User: The site on this haloacid dehalogenase mixes a strand and nonpolar side chains with lysines, an arginine and an aspartate. How can a minibinder cover the greasy parts while satisfying the polar groups it takes out of water?

Target: MSLLAIYFDLDGTLVDSEHLHAVSWNKVLTEYGLSFSEDEFCQQYAGKPTLEAAKTIVSEHGLEITPSALANLKHVVFSDISKNQLPELLPGAKDLLTWCKKQGLKLALVTGSAKAEATAILSGHNLTPFFDVIYTRDDVELPKPHPEPYQLAIAQFALTAESGLAIEDTVAGSTSAKAAGLFTVVVPNKYTMSSDFSHVDLRCKDLTAVKALIASKL

Starting binder: DDPFAEEFMVFEYPPRDNAYSVRLTENAIRLYDKKDNLLKRFKKDPGNKDSSSEWEKKKAKSLVEDEEELSDFTPEQLAFVKMLLILIFFQ

In silico complex, binder last:
Amino acid sequence: MSLLAIYFDLDGTLVDSEHLHAVSWNKVLTEYGLSFSEDEFCQQYAGKPTLEAAKTIVSEHGLEITPSALANLKHVVFSDISKNQLPELLPGAKDLLTWCKKQGLKLALVTGSAKAEATAILSGHNLTPFFDVIYTRDDVELPKPHPEPYQLAIAQFALTAESGLAIEDTVAGSTSAKAAGLFTVVVPNKYTMSSDFSHVDLRCKDLTAVKALIASKL
Amino acid sequence: DDPFAEEFMVFEYPPRDNAYSVRLTENAIRLYDKKDNLLKRFKKDPGNKDSSSEWEKKKAKSLVEDEEELSDFTPEQLAFVKMLLILIFFQ
């Protein structure tokens, strides 16, 4: 089957955004007398949707705020901080996107981040024009690890899963992509390096290896 | 292992700890076992005019189809290395 489309995760795959998520959470949670180290926070919550993390935090700490309201506060803080502290692109991210467009591949972004957070990152790096389709947490009923986010992107392209390749950094995201039928590679980061990725097709060290993999399939 | 390996494209299978790996540079394919020991290295001849990607694909095809250059591999090593090469180049 010819490779026709690439499905990109955002956080931890194209941008080093886990730091900014941790900073945003701590800023919100300081109002409730809570603080976490970045490492503790990212080990526990990296890859979790914001609402699911909010549910856990509210429940475990008995906060007097609904999980939905806490999640919304985090989204606002993240968006505000992003205007002045844009998370850095991971090495090779823009080169990979540029190269894929030159090959005539269809590009989708499929992110567990909320629309506001994704928009801040994409506009800050001028990445929006690379993507033919963008699906955020707000565009789906069932988030990663459910296949729906990737299924929607595949359907939007009017393609089959067999013509696509997904790039992820987490167990939840890669589970979602595999469940949608995509050939899935994982590029772990320092927070997901130890995770069990036995369900994915290949592990790549970095986006340079991903580019070489895509090239070998054209 | 080469300290300049920062230019290596590293592919691992199964995608977990204790994985076999294929590592590519401009002019070489290196095969590693699950304990990160170098099993074999293949270098592109300096006079070969193929691009790195063309040479890599041709070499991978040769290794998958004709196992002579991997005849000293255990059955496990051969199975995982061939799977890696197939996943990278032919899947």

Advisor: The starting design pairs its own strand with the target backbone at R203 and K205, and sets its C-terminal helix against target F183, L202, L213 and S216. All structures and outcomes here are computed, and none of these binders has been made or assayed. Each mutant is compared with the reference, the best design so far.

User: What does L84R do in that binder helix?

Advisor: Predicted affinity decreases sharply. L84 only grazes target L202, yet with arginine there is no reliable model of the complex. A charge here may disturb the nonpolar packing that positions the helix.

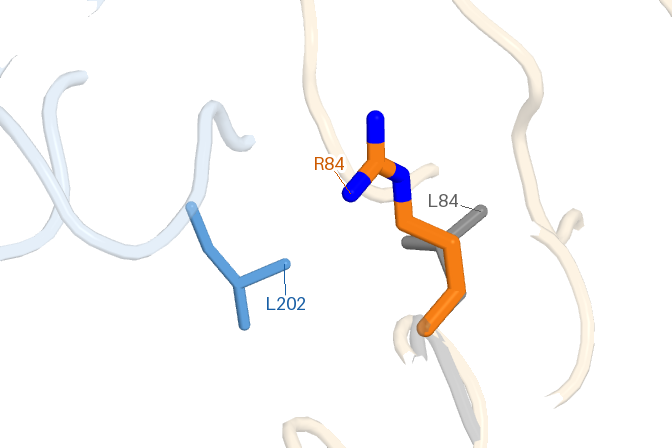
L84R is overlaid on the reference pose near target L202, with the old side chain gray, the new one orange and target residues blue. Each close-up shows one of several predicted models, with close polar atoms joined by dashes; the text follows the consensus of the predictions, so the two can differ.

User: And M9V, in the binder's strand?

Advisor: This mutant ranks lower. Methionine lies against T208, A209 and A212 of the target helix, while the valine mutant has no clear placement. Branching next to the backbone may fit poorly against that helix.

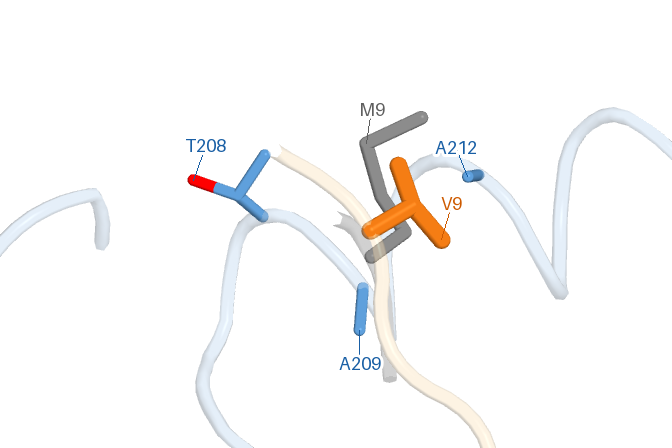
M9V is shown with target T208, A209 and A212.

User: How does Q91R fare at the C-terminus?

Advisor: Computed binding goes up, and this becomes the reference. Arginine keeps the backbone hydrogen bond to target K217 but loses glutamine's contact with target F183 in this model. Positive charge might suit the nearby target D201, though no salt bridge appears.

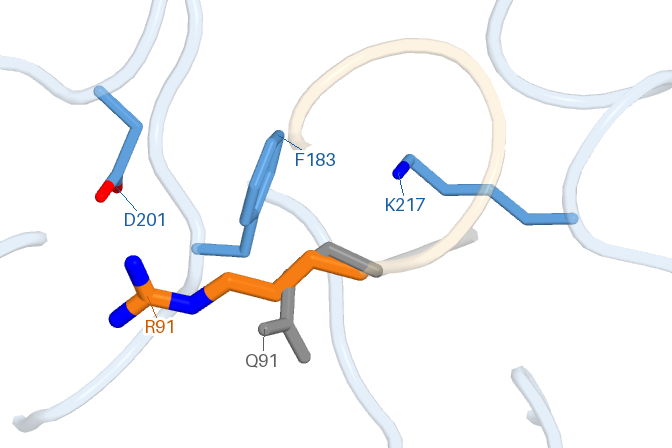
Q91R appears beside target F183, D201 and K217.

User: What about V10A, in the strand?

Advisor: It is a poorer predicted binder. Both residues touch target K205 and hydrogen-bond to its backbone, and binder R91 even gains contact with target F183. The loss may reflect alanine's smaller surface and weaker preference for strands.

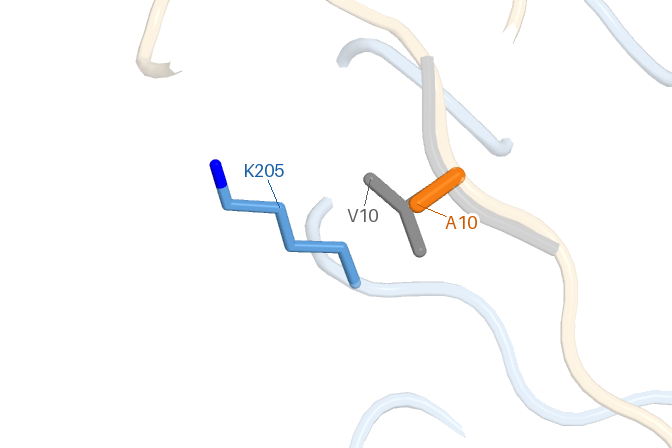
V10A is drawn with target K205.

User: And E12S, two residues along?

Advisor: The swap is predicted to destabilize the complex. Serine still rests against target R203 and pairs with its backbone, but glutamate's salt bridge to that arginine is gone. The charge pair therefore seems to add something beyond strand pairing.

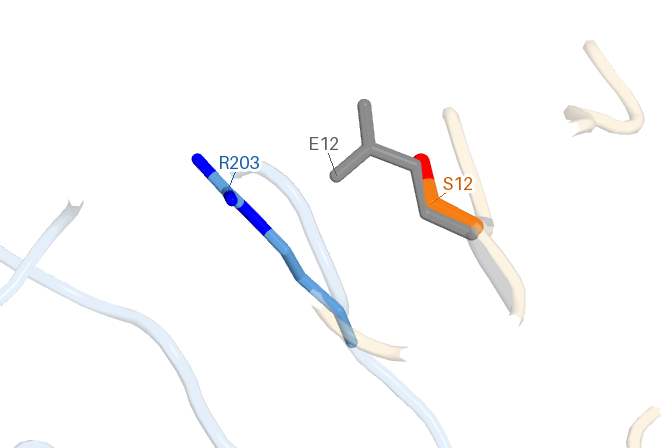
E12S is shown next to target R203.

User: What happens with L87H, in the C-terminal helix?

Advisor: Computed binding goes down steeply. Leucine sits against target F183, D201 and L202, with a backbone hydrogen bond to K217. The histidine mutant cannot be placed with confidence, plausibly because a polar ring is a poor partner for phenylalanine and leucine.

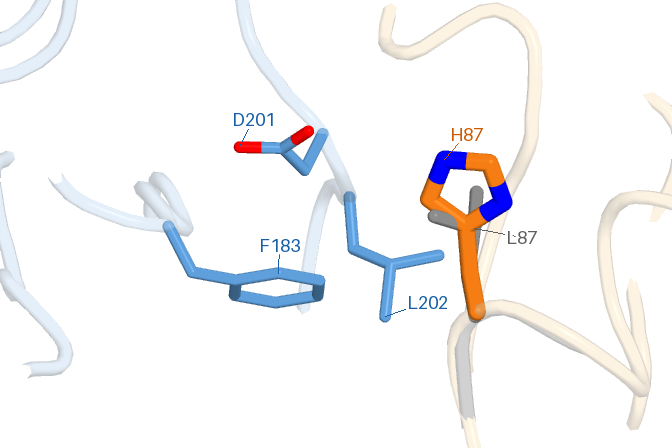
L87H appears with target F183, D201 and L202.

User: How about F8I, in the strand?

Advisor: It ranks higher and is carried forward with Q91R. Neither residue makes a lasting contact with the target, so contacts do not explain the gain. Isoleucine's preference for strands is one possible reason.

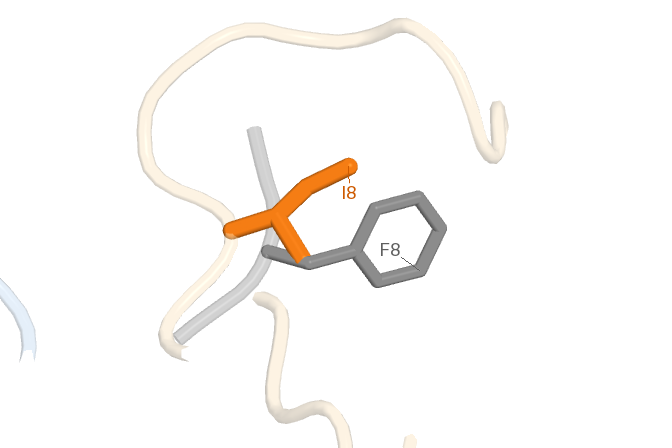
F8I is shown with no target residue near enough to draw.

User: What does L85F do in the C-terminal helix?

Advisor: It makes a far poorer predicted binder. L85 has no consistent target contact, yet phenylalanine leaves the binding mode uncertain. The larger ring may disrupt the binder's own packing.

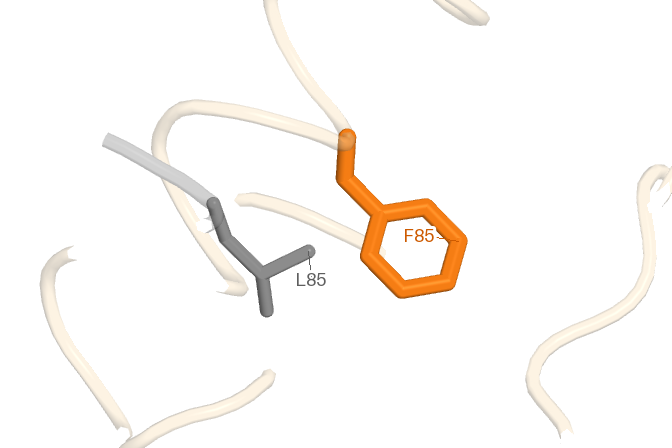
L85F is overlaid on the reference pose, with no target residue in drawing range.

User: And D17G, in the loop after the strand?

Advisor: Predicted affinity decreases. Aspartate brushes target M193, S194 and R203, and glycine loses those light contacts. A more flexible loop, or the loss of negative charge near the arginine, could account for the cost.

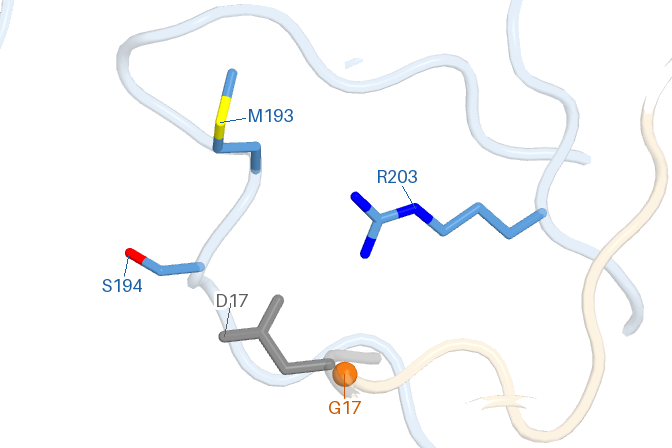
D17G is drawn with target M193, S194 and R203.

User: What comes of M9G?

Advisor: Computed binding goes up by a wide margin, and the swap joins the reference. Methionine's packing against target T208, A209 and A212 shrinks to faint contact with the alanines, while binder I88 gains a backbone hydrogen bond to target K217. Since valine does worse than methionine and glycine much better, room near the backbone may matter most: branching would crowd it, and having no side chain would free it.

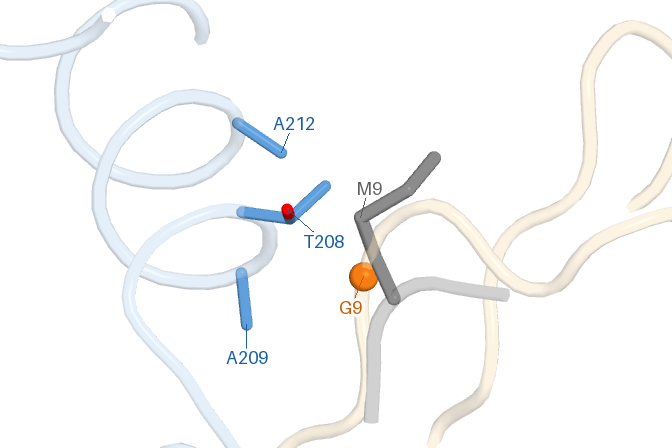
M9G appears opposite target T208, A209 and A212.

User: And R91K?

Advisor: Predicted affinity is essentially unchanged, so arginine stays. Both residues lie against target F183, although the mutant loses the bond from binder I88 to target K217. Either long, positive side chain seems to serve.

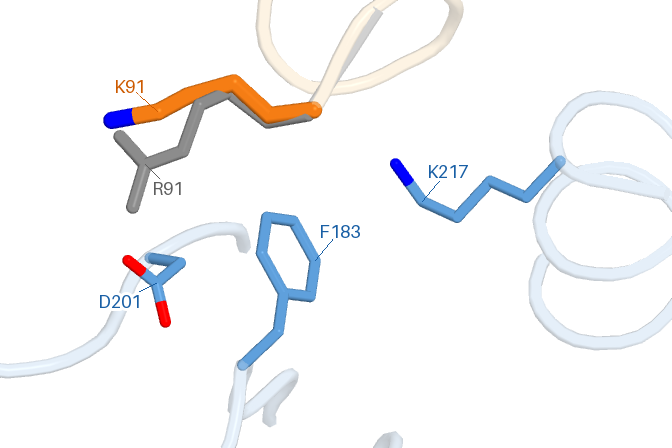
R91K is shown with target F183, D201 and K217.

User: What about P15M, just past the strand?

Advisor: This mutant ranks far lower. Proline nestles among target F197, V200, L202 and R203, whereas methionine holds no stable contact. Binder P14 instead meets target F197, V200 and D201, and binder E12 stops packing against target R203. This suggests that the loop shifts when it loses the compact, rigid ring.

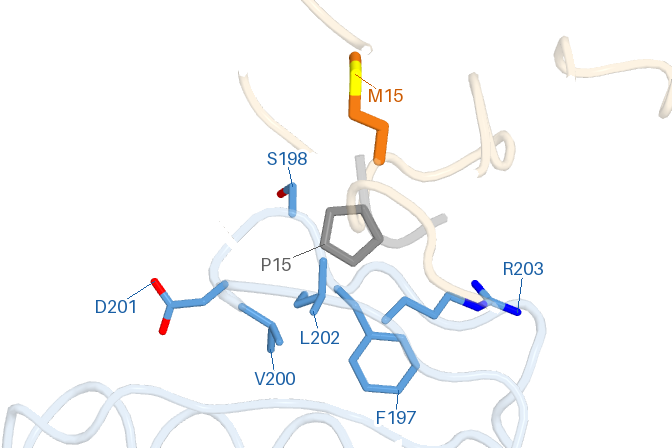
P15M is drawn with target F197, S198, V200, D201, L202 and R203.

User: How does F89D fare, near the helix end?

Advisor: It is predicted to destabilize the complex severely. Phenylalanine leans on target S216, and aspartate yields no dependable bound arrangement. Likely costs are the lost nonpolar surface and a negative charge at a helix C-terminus, where it is generally unfavorable.

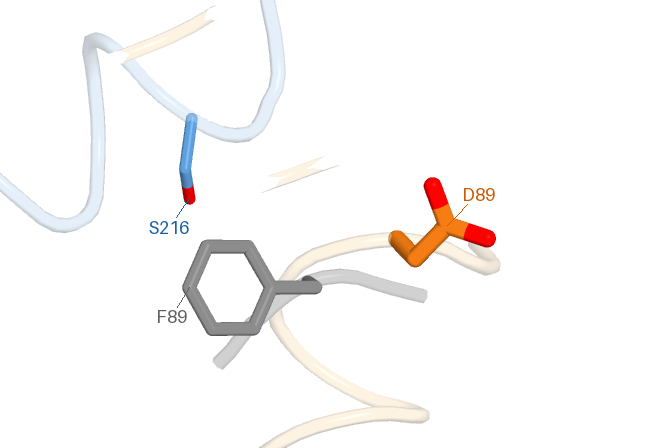
F89D appears beside target S216.

User: And E7D, just before the strand?

Advisor: Computed binding goes down. Glutamate only just reaches target K205, aspartate loses that contact, and the bond from binder I88 to target K217 also disappears. The charge is the same, so reach may be what matters.

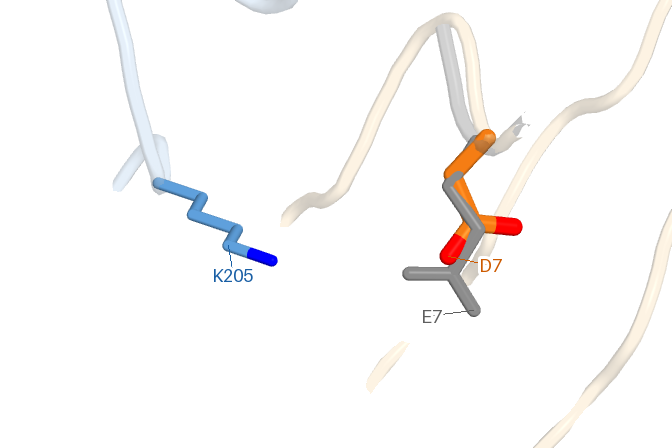
E7D is shown with target K205.

User: What does S53E do in the binder's first helix?

Advisor: Predicted affinity decreases greatly. Serine skims target A215 and S216, while glutamate makes no lasting contact, and binder I88 again loses its bond to target K217. The carbonyls at the end of the target helix may repel a carboxylate.

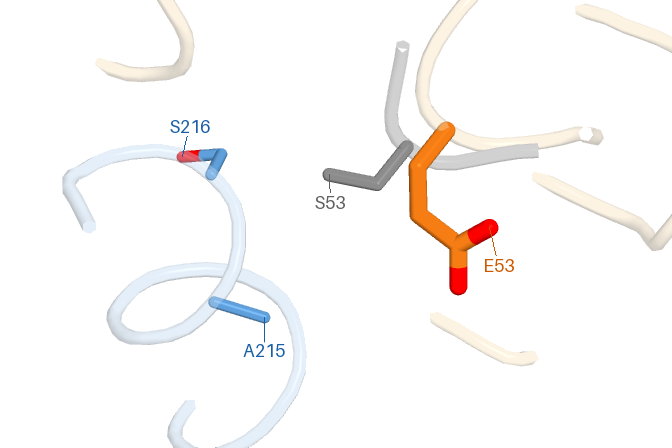
S53E is drawn with target A215 and S216.

User: How about G47S, in a binder loop?

Advisor: It ranks about level with the reference and is not kept. Neither residue engages the target, and the loop appears to tolerate a small side chain.

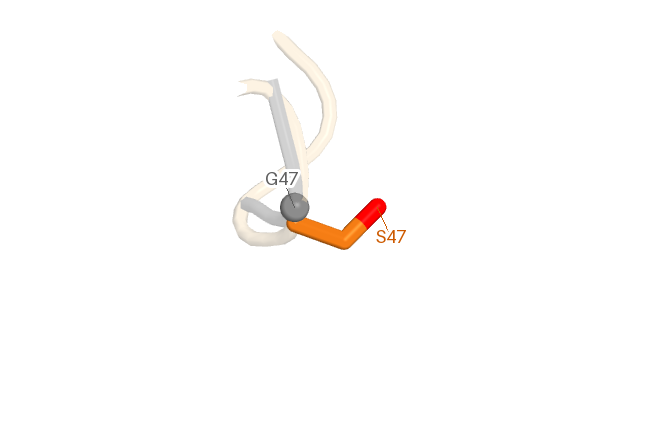
G47S is shown with no target residue close enough to include.

User: And S53V?

Advisor: This is a better predicted binder, and it becomes the reference. Valine turns serine's glancing contact into packing against target A215, and binder K57 now rests on target S216. Together with the glutamate result, this suggests that a compact nonpolar group suits the alanine's methyl.

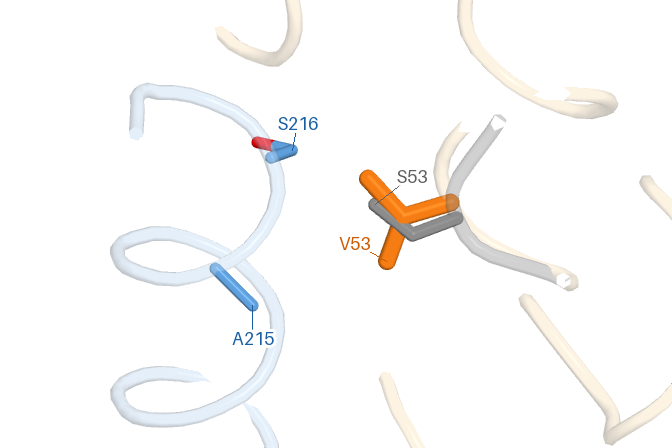
S53V appears with target A215 and S216.

User: Which design is best overall?

Advisor: The one carrying F8I+M9G+S53V+Q91R. It ranks far higher than the start, and its interface is predicted with confidence.

Final binder: DDPFAEEIGVFEYPPRDNAYSVRLTENAIRLYDKKDNLLKRFKKDPGNKDSSVEWEKKKAKSLVEDEEELSDFTPEQLAFVKMLLILIFFR

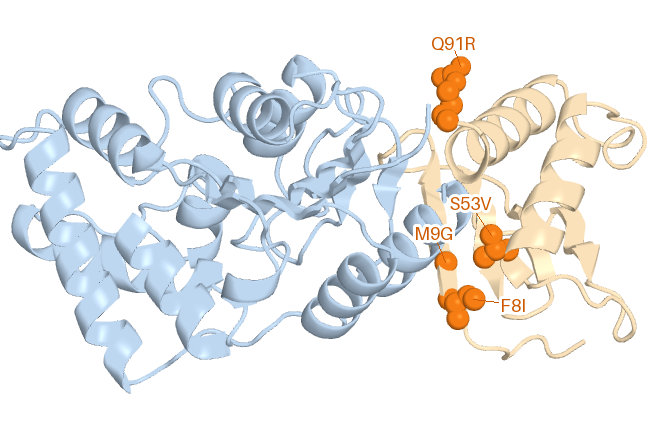
The whole final complex shows the target in pale blue and the binder in pale orange, with side chains that differ from the start as orange spheres.

User: So what does this target want from a binder?

Advisor: The predictions favor a strand paired with the target backbone at R203 and K205, with valine at binder position 10 and glutamate at 12 for the salt bridge to R203. Between them, binder F11 covers target L202, C204, A209, A212 and L213, though no swap tests it. Proline is favored at binder position 15, against target F197 and V200, and so is glycine at 9, facing the target helix.

In the binder's helices, the models favor nonpolar side chains: L87 against target F183 and L202, F89 against S216, and V53 against A215. Binder I88 and K57, both unvaried, add hydrogen bonds around the end of the target helix. Arginine or lysine suits binder position 91.

The predictions argue against valine at binder position 9, an acid at 53 or 89, arginine at 84 and histidine at 87, and against shortening the acid at 7 or removing the one at 17. Positions without lasting target contact count too: isoleucine at 8 and leucine at 85 both rank above phenylalanine, perhaps because they support the fold that presents the interface.